The starting design is a 118-residue nanobody (VHH) modelled against a DUF1805 domain-containing protein from a Candidatus Bathyarchaeota archaeon. All structures and binding effects described here are calculated; none has been measured.

Target sequence: MFEIDKFHIKGKSFQGVKVTLPDLPPLILIKGDRGFVMCGYLNLEVAEKLEATAAIVSGVNNFDDVLNAKIKSATTKANELGLEPGKVVKEVIENLNY

Starting nanobody: QVQLQESGGGLVQAGGSLRLSCAGSGRTESISRMAWFRQAPGKEREFVSSIILSSESTVYRDSVKGRFTIARDNAANAVYLQMNSLKPEDTAVYYCAAVSGRWGRTYWGQGTQVTVSS

A model of the two together, with the target as the first chain:
Amino acid sequence: MFEIDKFHIKGKSFQGVKVTLPDLPPLILIKGDRGFVMCGYLNLEVAEKLEATAAIVSGVNNFDDVLNAKIKSATTKANELGLEPGKVVKEVIENLNY
Amino acid sequence: QVQLQESGGGLVQAGGSLRLSCAGSGRTESISRMAWFRQAPGKEREFVSSIILSSESTVYRDSVKGRFTIARDNAANAVYLQMNSLKPEDTAVYYCAAVSGRWGRTYWGQGTQVTVSS
């Protein structure tokens, strides 16, 4: 099952994508203009090499879980925008848009 | 399992300098990046500087550019933060962080206090 949704946070638009997987936690992310927050399937080493603005959350099964989760780790570019370990996604995700 | 120990904090007059060190032990082979964060009283923790260990590429928050330098120490699993031209607003607990890109995980030290008096 594929799920696509839009979110408005502090007047800015974000897009979520969720893919259910057989007997596994879903693949799930929320993206803005400049970067994204993703579940633990993200390879952070690859994201850093690509100079992505990316942050990881874990233990998430739906978009609300992602928004309420604390960032587990993130790339350097995400850190520069305040997406840092321990921050709650919904409180900082606006920085992924202009 | 990575353990980090910060050192070098203390009290210094405005305009002065301090050098913070962070030494890592344990299973450090997956660590790809080391960073410094800081937390002032009543504020949220914030990014200060980062170094990618393989390339030694560095990034600094704007407010510390030109005053702070992050670099690898002579020890394989250590970094330092040279802090020059210190200001009262630099007062904070400074935390070393080690990032495992492979495991998507950040390890933290216990923090070292830096106090800058005017």

Residues are numbered sequentially along each chain, without an antibody numbering scheme. In CDR1, Arg33 hydrogen bonds to the target's Thr76, Asn79 and Ala74 backbone. In CDR2, Ile52 rests against target Glu48, and Val59 against Thr76 and Glu80. In CDR3, Gly101 makes a backbone-to-backbone hydrogen bond with target Glu45, while Thr106 bonds to Ser73 and lies against Pro85.

The framework also takes part: Phe37, Arg45, Phe47 and Trp108 cover the target's Asn79, Glu84 and Pro85, and Glu44 forms a salt bridge with target Lys87 while sitting near the like-charged Glu91. This design is the first reference, and each variant is built on and compared with the best design so far.

## Variant 1: G104H

G104H is a poorer predicted binder than the reference. Gly104, in CDR3, only grazes the target's Leu44, Ile56, Lys72 and Ser73, and with histidine there the nanobody cannot be placed reliably. The imidazole ring may be too bulky for this space. The change is dropped.

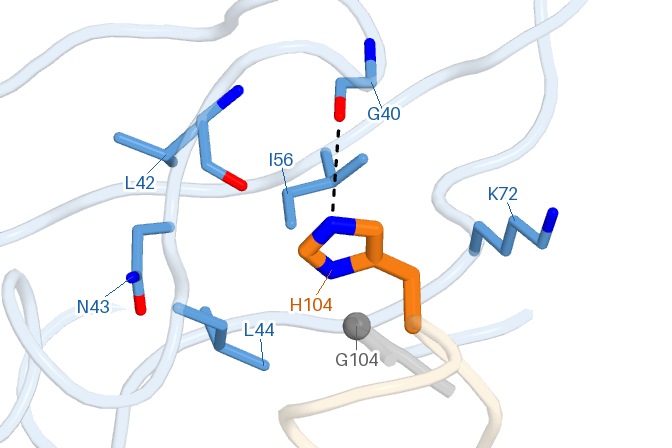
G104H near target Leu44, Ile56 and Lys72, with the old side chain in gray, the new one in orange and target residues in blue. Throughout, dashed lines are the polar contacts of just the one model drawn; only those that persist from model to model count as bonds in the text.

## Variant 2: G101D

With G101D, computed binding goes down. The reference holds this part of CDR3 against target Glu45 through the backbone of Gly101, whereas the aspartate variant has no dependable binding geometry. A carboxylate beside Glu45 would plausibly be repelled. Glycine stays.

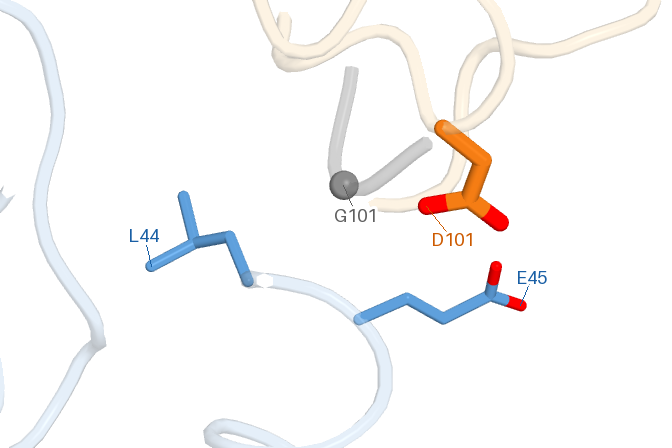
G101D laid onto the earlier design's pose, beside target Leu44 and Glu45.

## Variant 3: R33Y/G101L/G104A

Predicted affinity rises with R33Y/G101L/G104A. In CDR1, Tyr33 keeps arginine's hydrogen bonds to the target's Ala74 backbone and Asn79, and still lies against Thr76, though no longer bonded to it. In CDR3, Leu101 trades glycine's backbone bond for side-chain contact with target Leu44, Glu45 and Glu48, and Ala104 settles against Ile56 and Lys72.

Elsewhere, the nanobody's Arg45 gains a backbone hydrogen bond to target Lys87, and its Lys65 forms a salt bridge with Glu80, which the like-charged Asp62 also approaches. Thr106 loses its bond to target Ser73. Added nonpolar contact may explain the gain, but this comparison cannot divide the credit among the changes. The variant becomes the reference.

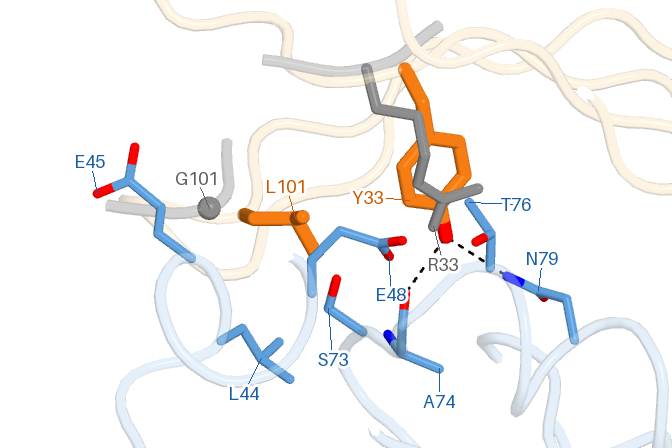
R33Y and G101L with target Leu44, Glu45, Glu48, Ala74, Thr76 and Asn79.

## Variant 4: E29S/W103R/R105E

E29S/W103R/R105E leaves computed binding about level. Position 29, in CDR1, makes no lasting contact with either side chain. In CDR3, Arg103 gives up tryptophan's faint touch on target Lys72, and Glu105 skims Ser73 as arginine does. These positions seem peripheral enough to tolerate altered charge, at least in combination. None of the changes is kept.

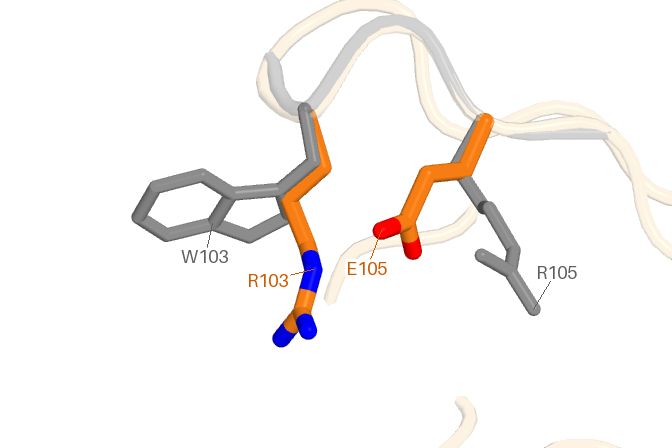
R105E and W103R, with no target residue near enough to be drawn.

## Variant 5: V99F

The modelled interaction is essentially unchanged by V99F. Val99 in CDR3 hardly reaches target Ser73, while the larger phenylalanine extends to Pro85. The nanobody's Tyr33 and Glu44 gain contact with target Thr75 and Lys87, respectively, but Phe37 loses Pro85 and the Lys65 salt bridge to Glu80 disappears. Gains and losses may cancel, and valine is retained.

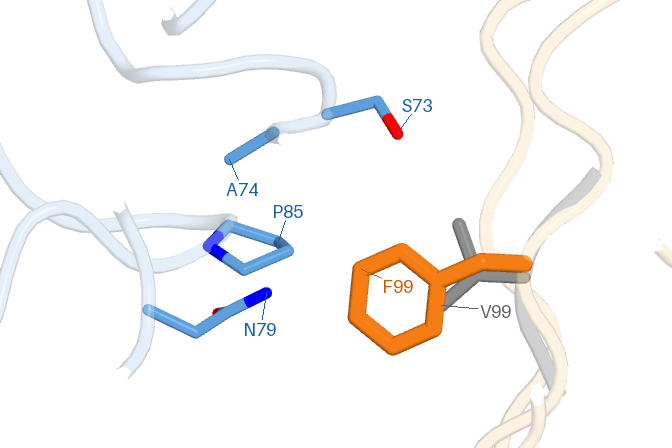
V99F among target Ser73, Ala74, Asn79 and Pro85.

## Variant 6: I52V

I52V is superior by the score. Ile52 in CDR2 rests against target Glu48, whereas valine, shorter by a methylene group, only brushes Glu48 and Thr76. The nanobody's Ala104 also loses its contact with target Ile56. The contacts therefore do not explain the gain. This variant is the new reference.

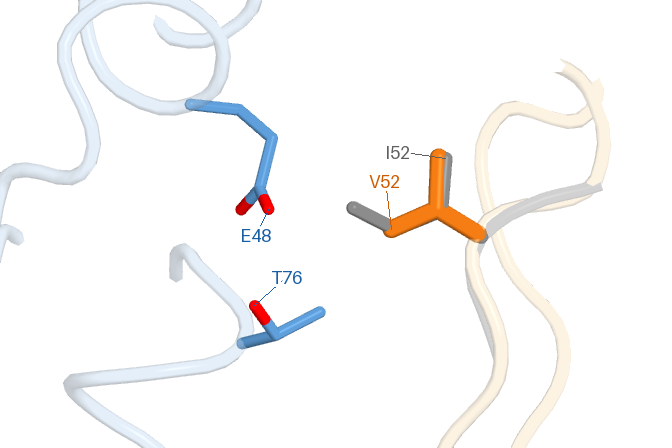
I52V beside target Glu48 and Thr76.

## Variant 7: T106I

Predicted affinity falls sharply with T106I. Thr106 in CDR3 now has only marginal contact with target Lys72 and Pro85, yet the isoleucine variant finds no convincing position on the target. Exchanging a hydroxyl for a larger nonpolar branch might crowd the interface or disturb the loop, though the sparse contacts leave the cause open. Threonine stays.

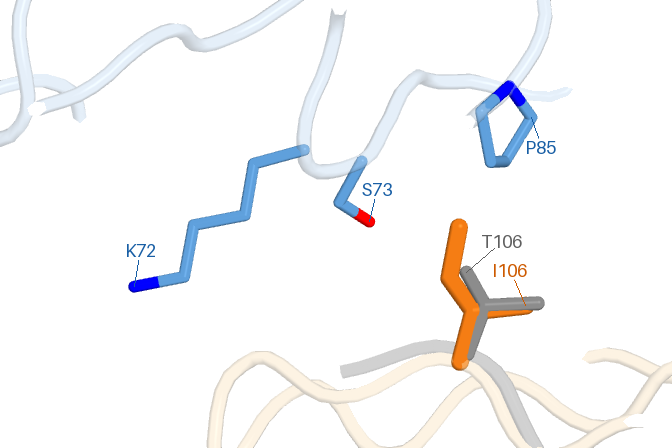
T106I laid onto the earlier design's pose, near target Lys72, Ser73 and Pro85.

## Variant 8: A104G

On reverting to glycine with A104G, the modelled interaction gets weaker. The methyl group of Ala104 sits against target Lys72; without it, CDR3 only grazes Ile56, Lys72 and Ser73. This isolates a contribution from alanine and, together with the histidine result, suggests room for a small side chain but not a ring. Alanine remains in the reference.

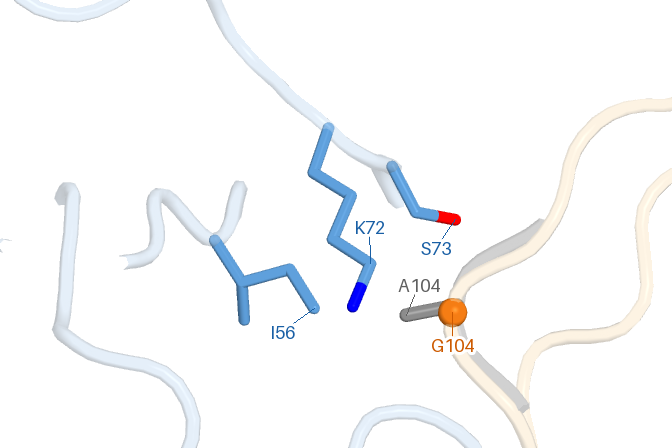
A104G facing target Ile56, Lys72 and Ser73.

## Variant 9: L101S

L101S is a much poorer predicted binder. Leu101 in CDR3 spans the target helix at Leu44, Glu45 and Glu48, and the serine variant cannot be positioned with confidence. A short polar side chain presumably cannot cover Leu44 and the aliphatic stems of the glutamates as leucine does. The change is discarded.

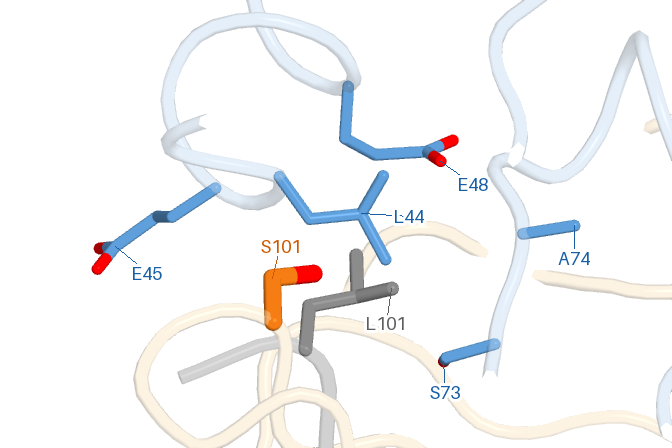
L101S beside target Leu44, Glu45 and Glu48.

## Variant 10: R102G

Computed binding drops steeply with R102G. Arg102 in CDR3 lies along target Glu45 and forms a salt bridge with it, while glycine retains only a trace of contact. The loss of both side-chain surface and complementary charge is a likely cause, perhaps compounded by a more flexible loop. Arginine is kept.

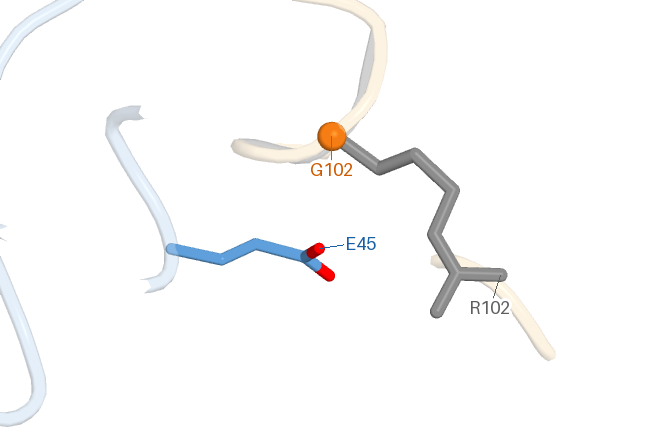
R102G next to target Glu45.

## Variant 11: Y33F

Y33F lowers predicted affinity. The CDR1 ring still rests on target Thr76, but the hydrogen bonds to the Ala74 backbone and Asn79 are gone. Since the two side chains differ only by a hydroxyl, that group appears to supply a useful polar anchor. The reference keeps tyrosine.

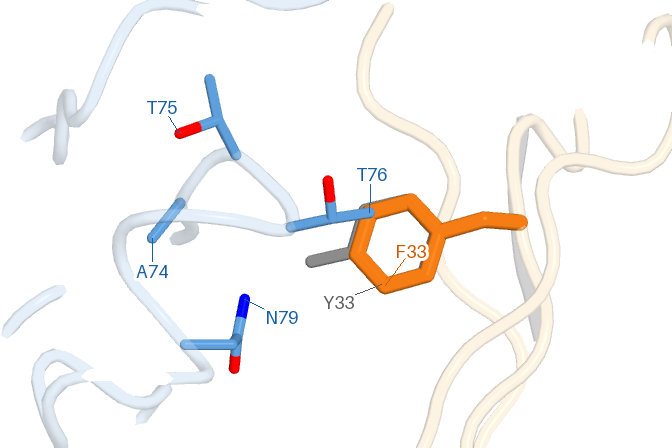
Y33F with target Ala74, Thr75, Thr76 and Asn79.

## Variant 12: L101I

The modelled interaction gets far weaker with L101I. Leucine's fit against target Leu44, Glu45 and Glu48 gives way to an uncertain placement of the nanobody. Isoleucine has the same size and similar hydrophobicity but branches closer to the backbone, so this CDR3 position probably depends on shape as well as nonpolar character. Leucine stays.

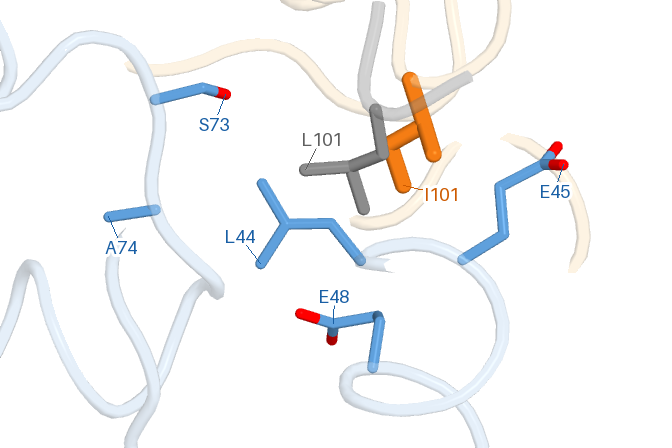
L101I laid onto the earlier design's pose, beside target Leu44, Glu45 and Glu48.

## Variant 13: S100D

With S100D, computed binding goes up. Ser100 in CDR3 lightly touches target Ser73, and aspartate has no persistent partner on the target. Direct contacts do not account for the improvement; an effect on loop conformation is possible but unproven. The change is carried forward into a new reference.

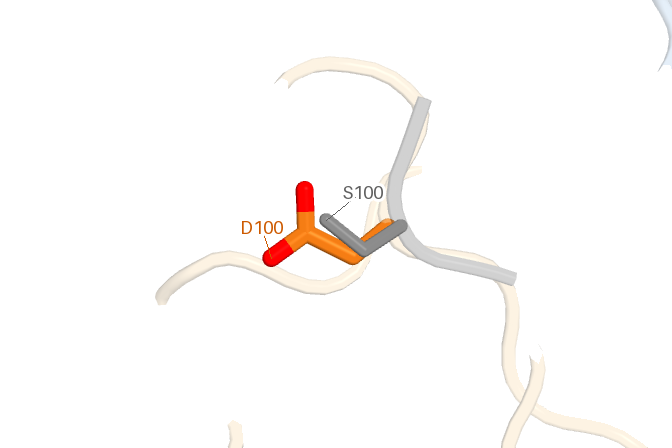
S100D, with no target residue near enough to be drawn.

## Variant 14: R102F

R102F is inferior by the score. Both side chains lie against target Glu45, and in this reference Arg102 does so without a defined salt bridge. Phenylalanine preserves contact, which may be why it costs less than glycine did, but a flexible cation probably suits this acidic surface better than a neutral ring. CDR3 retains its arginine.

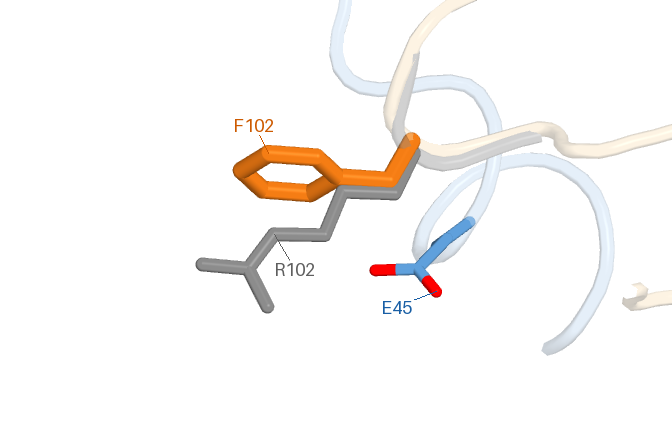
R102F next to target Glu45.

## Variant 15: Y33R

Restoring the original CDR1 residue with Y33R makes predicted affinity fall a long way. Tyr33 bonds to the target's Ala74 backbone and Asn79 while covering Thr76, whereas the arginine variant yields no reliable complex. Arginine reaches the same partners in the starting design, so hydrogen-bonding capacity alone seems insufficient here. The rigid ring may fit the remodelled interface better, and tyrosine is kept.

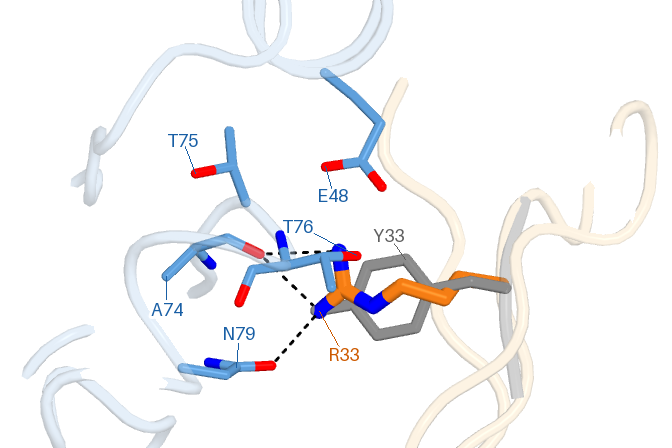
Y33R among target Glu48, Ala74, Thr76 and Asn79.

## Variant 16: W103L

W103L is about as good a predicted binder as the reference. Tryptophan and leucine at this CDR3 position both merely skim target Lys72. As the earlier arginine-containing variant also suggests, the indole ring seems to add little to the interface. The change is not adopted.

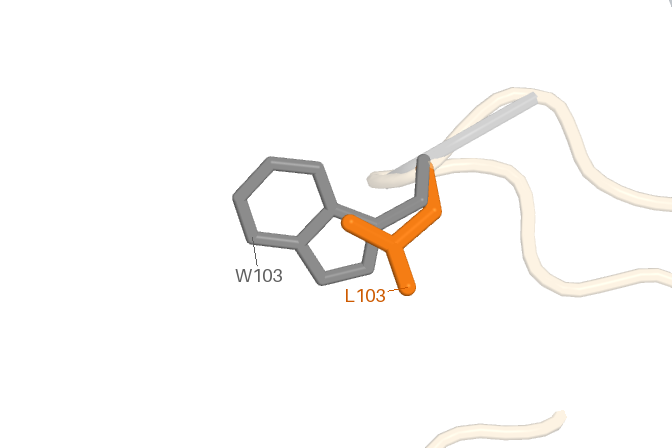
W103L, with no target residue near enough to be drawn.

## Variant 17: V52S

Computed binding goes down markedly with V52S. Val52 in CDR2 brushes target Glu48 and Thr76, and serine loses even that. The penalty is greater than such light contacts would suggest; a branched nonpolar side chain may help shield the interface or support neighbouring nanobody residues. Valine stays.

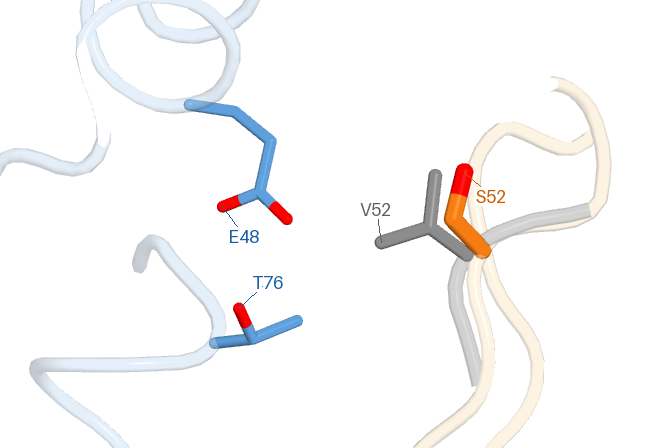
V52S near target Glu48 and Thr76.

## Variant 18: V52I

Predicted affinity holds roughly steady with V52I. Isoleucine restores closer contact between CDR2 and target Glu48, without apparent benefit. Valine's earlier advantage does not reappear now that Asp100 is present, so it may depend on context or be less firm than it first seemed. Either residue is preferred to serine, and the reference keeps valine.

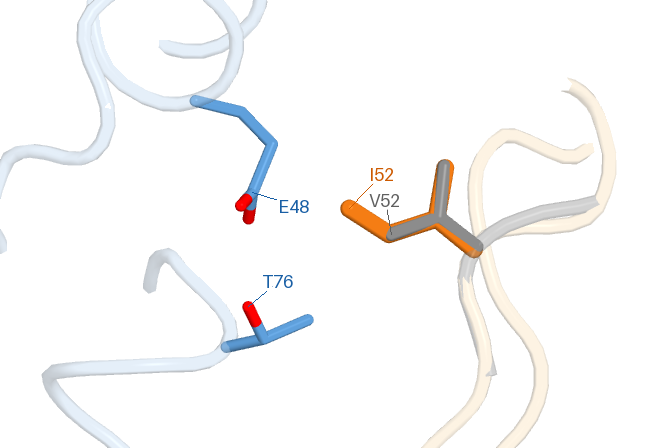
V52I near target Glu48 and Thr76.

## Final design and target preferences

The best design overall is variant 13, which carries R33Y/I52V/S100D/G101L/G104A. It is a far better predicted binder than the starting nanobody, although confidence in its modelled interface is only moderate.

Final nanobody: QVQLQESGGGLVQAGGSLRLSCAGSGRTESISYMAWFRQAPGKEREFVSSIVLSSESTVYRDSVKGRFTIARDNAANAVYLQMNSLKPEDTAVYYCAAVDLRWARTYWGQGTQVTVSS

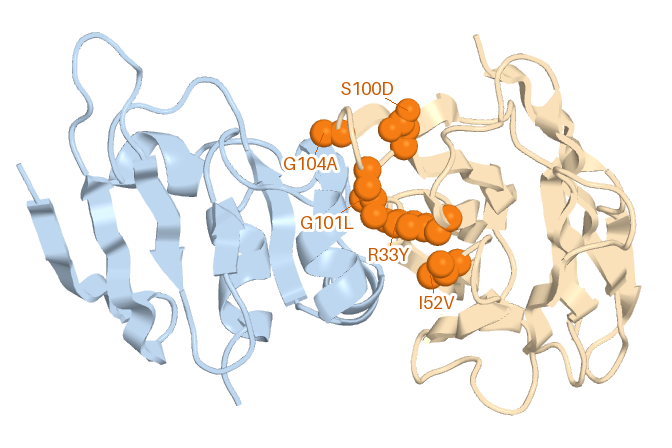
The final complex, with the target in pale blue, the nanobody in pale orange and side chains that differ from the start as orange spheres.

The predictions favor tyrosine at nanobody position 33, where the ring covers target Thr76 and the hydroxyl can bond to Ala74 and Asn79. Against the target helix bearing Leu44, Glu45 and Glu48, they favor leucine at 101 and a long, positively charged arginine at 102. They also favor a small alanine at 104 against target Lys72, valine or isoleucine at 52, threonine at 106 and, for reasons the contacts do not reveal, aspartate at 100.

The nanobody's Phe37, Glu44, Arg45, Phe47, Ser50, Val59 and Lys65 complete the interface across target Thr76, Asn79, Glu80, Glu84, Pro85 and Lys87, but none is varied here. Positions 29, 99, 103 and 105 appear tolerant of the changes tried. The predictions argue against polar or β-branched side chains at 101, glycine or phenylalanine at 102, histidine or glycine at 104, isoleucine at 106, serine at 52, and phenylalanine or arginine in place of Tyr33.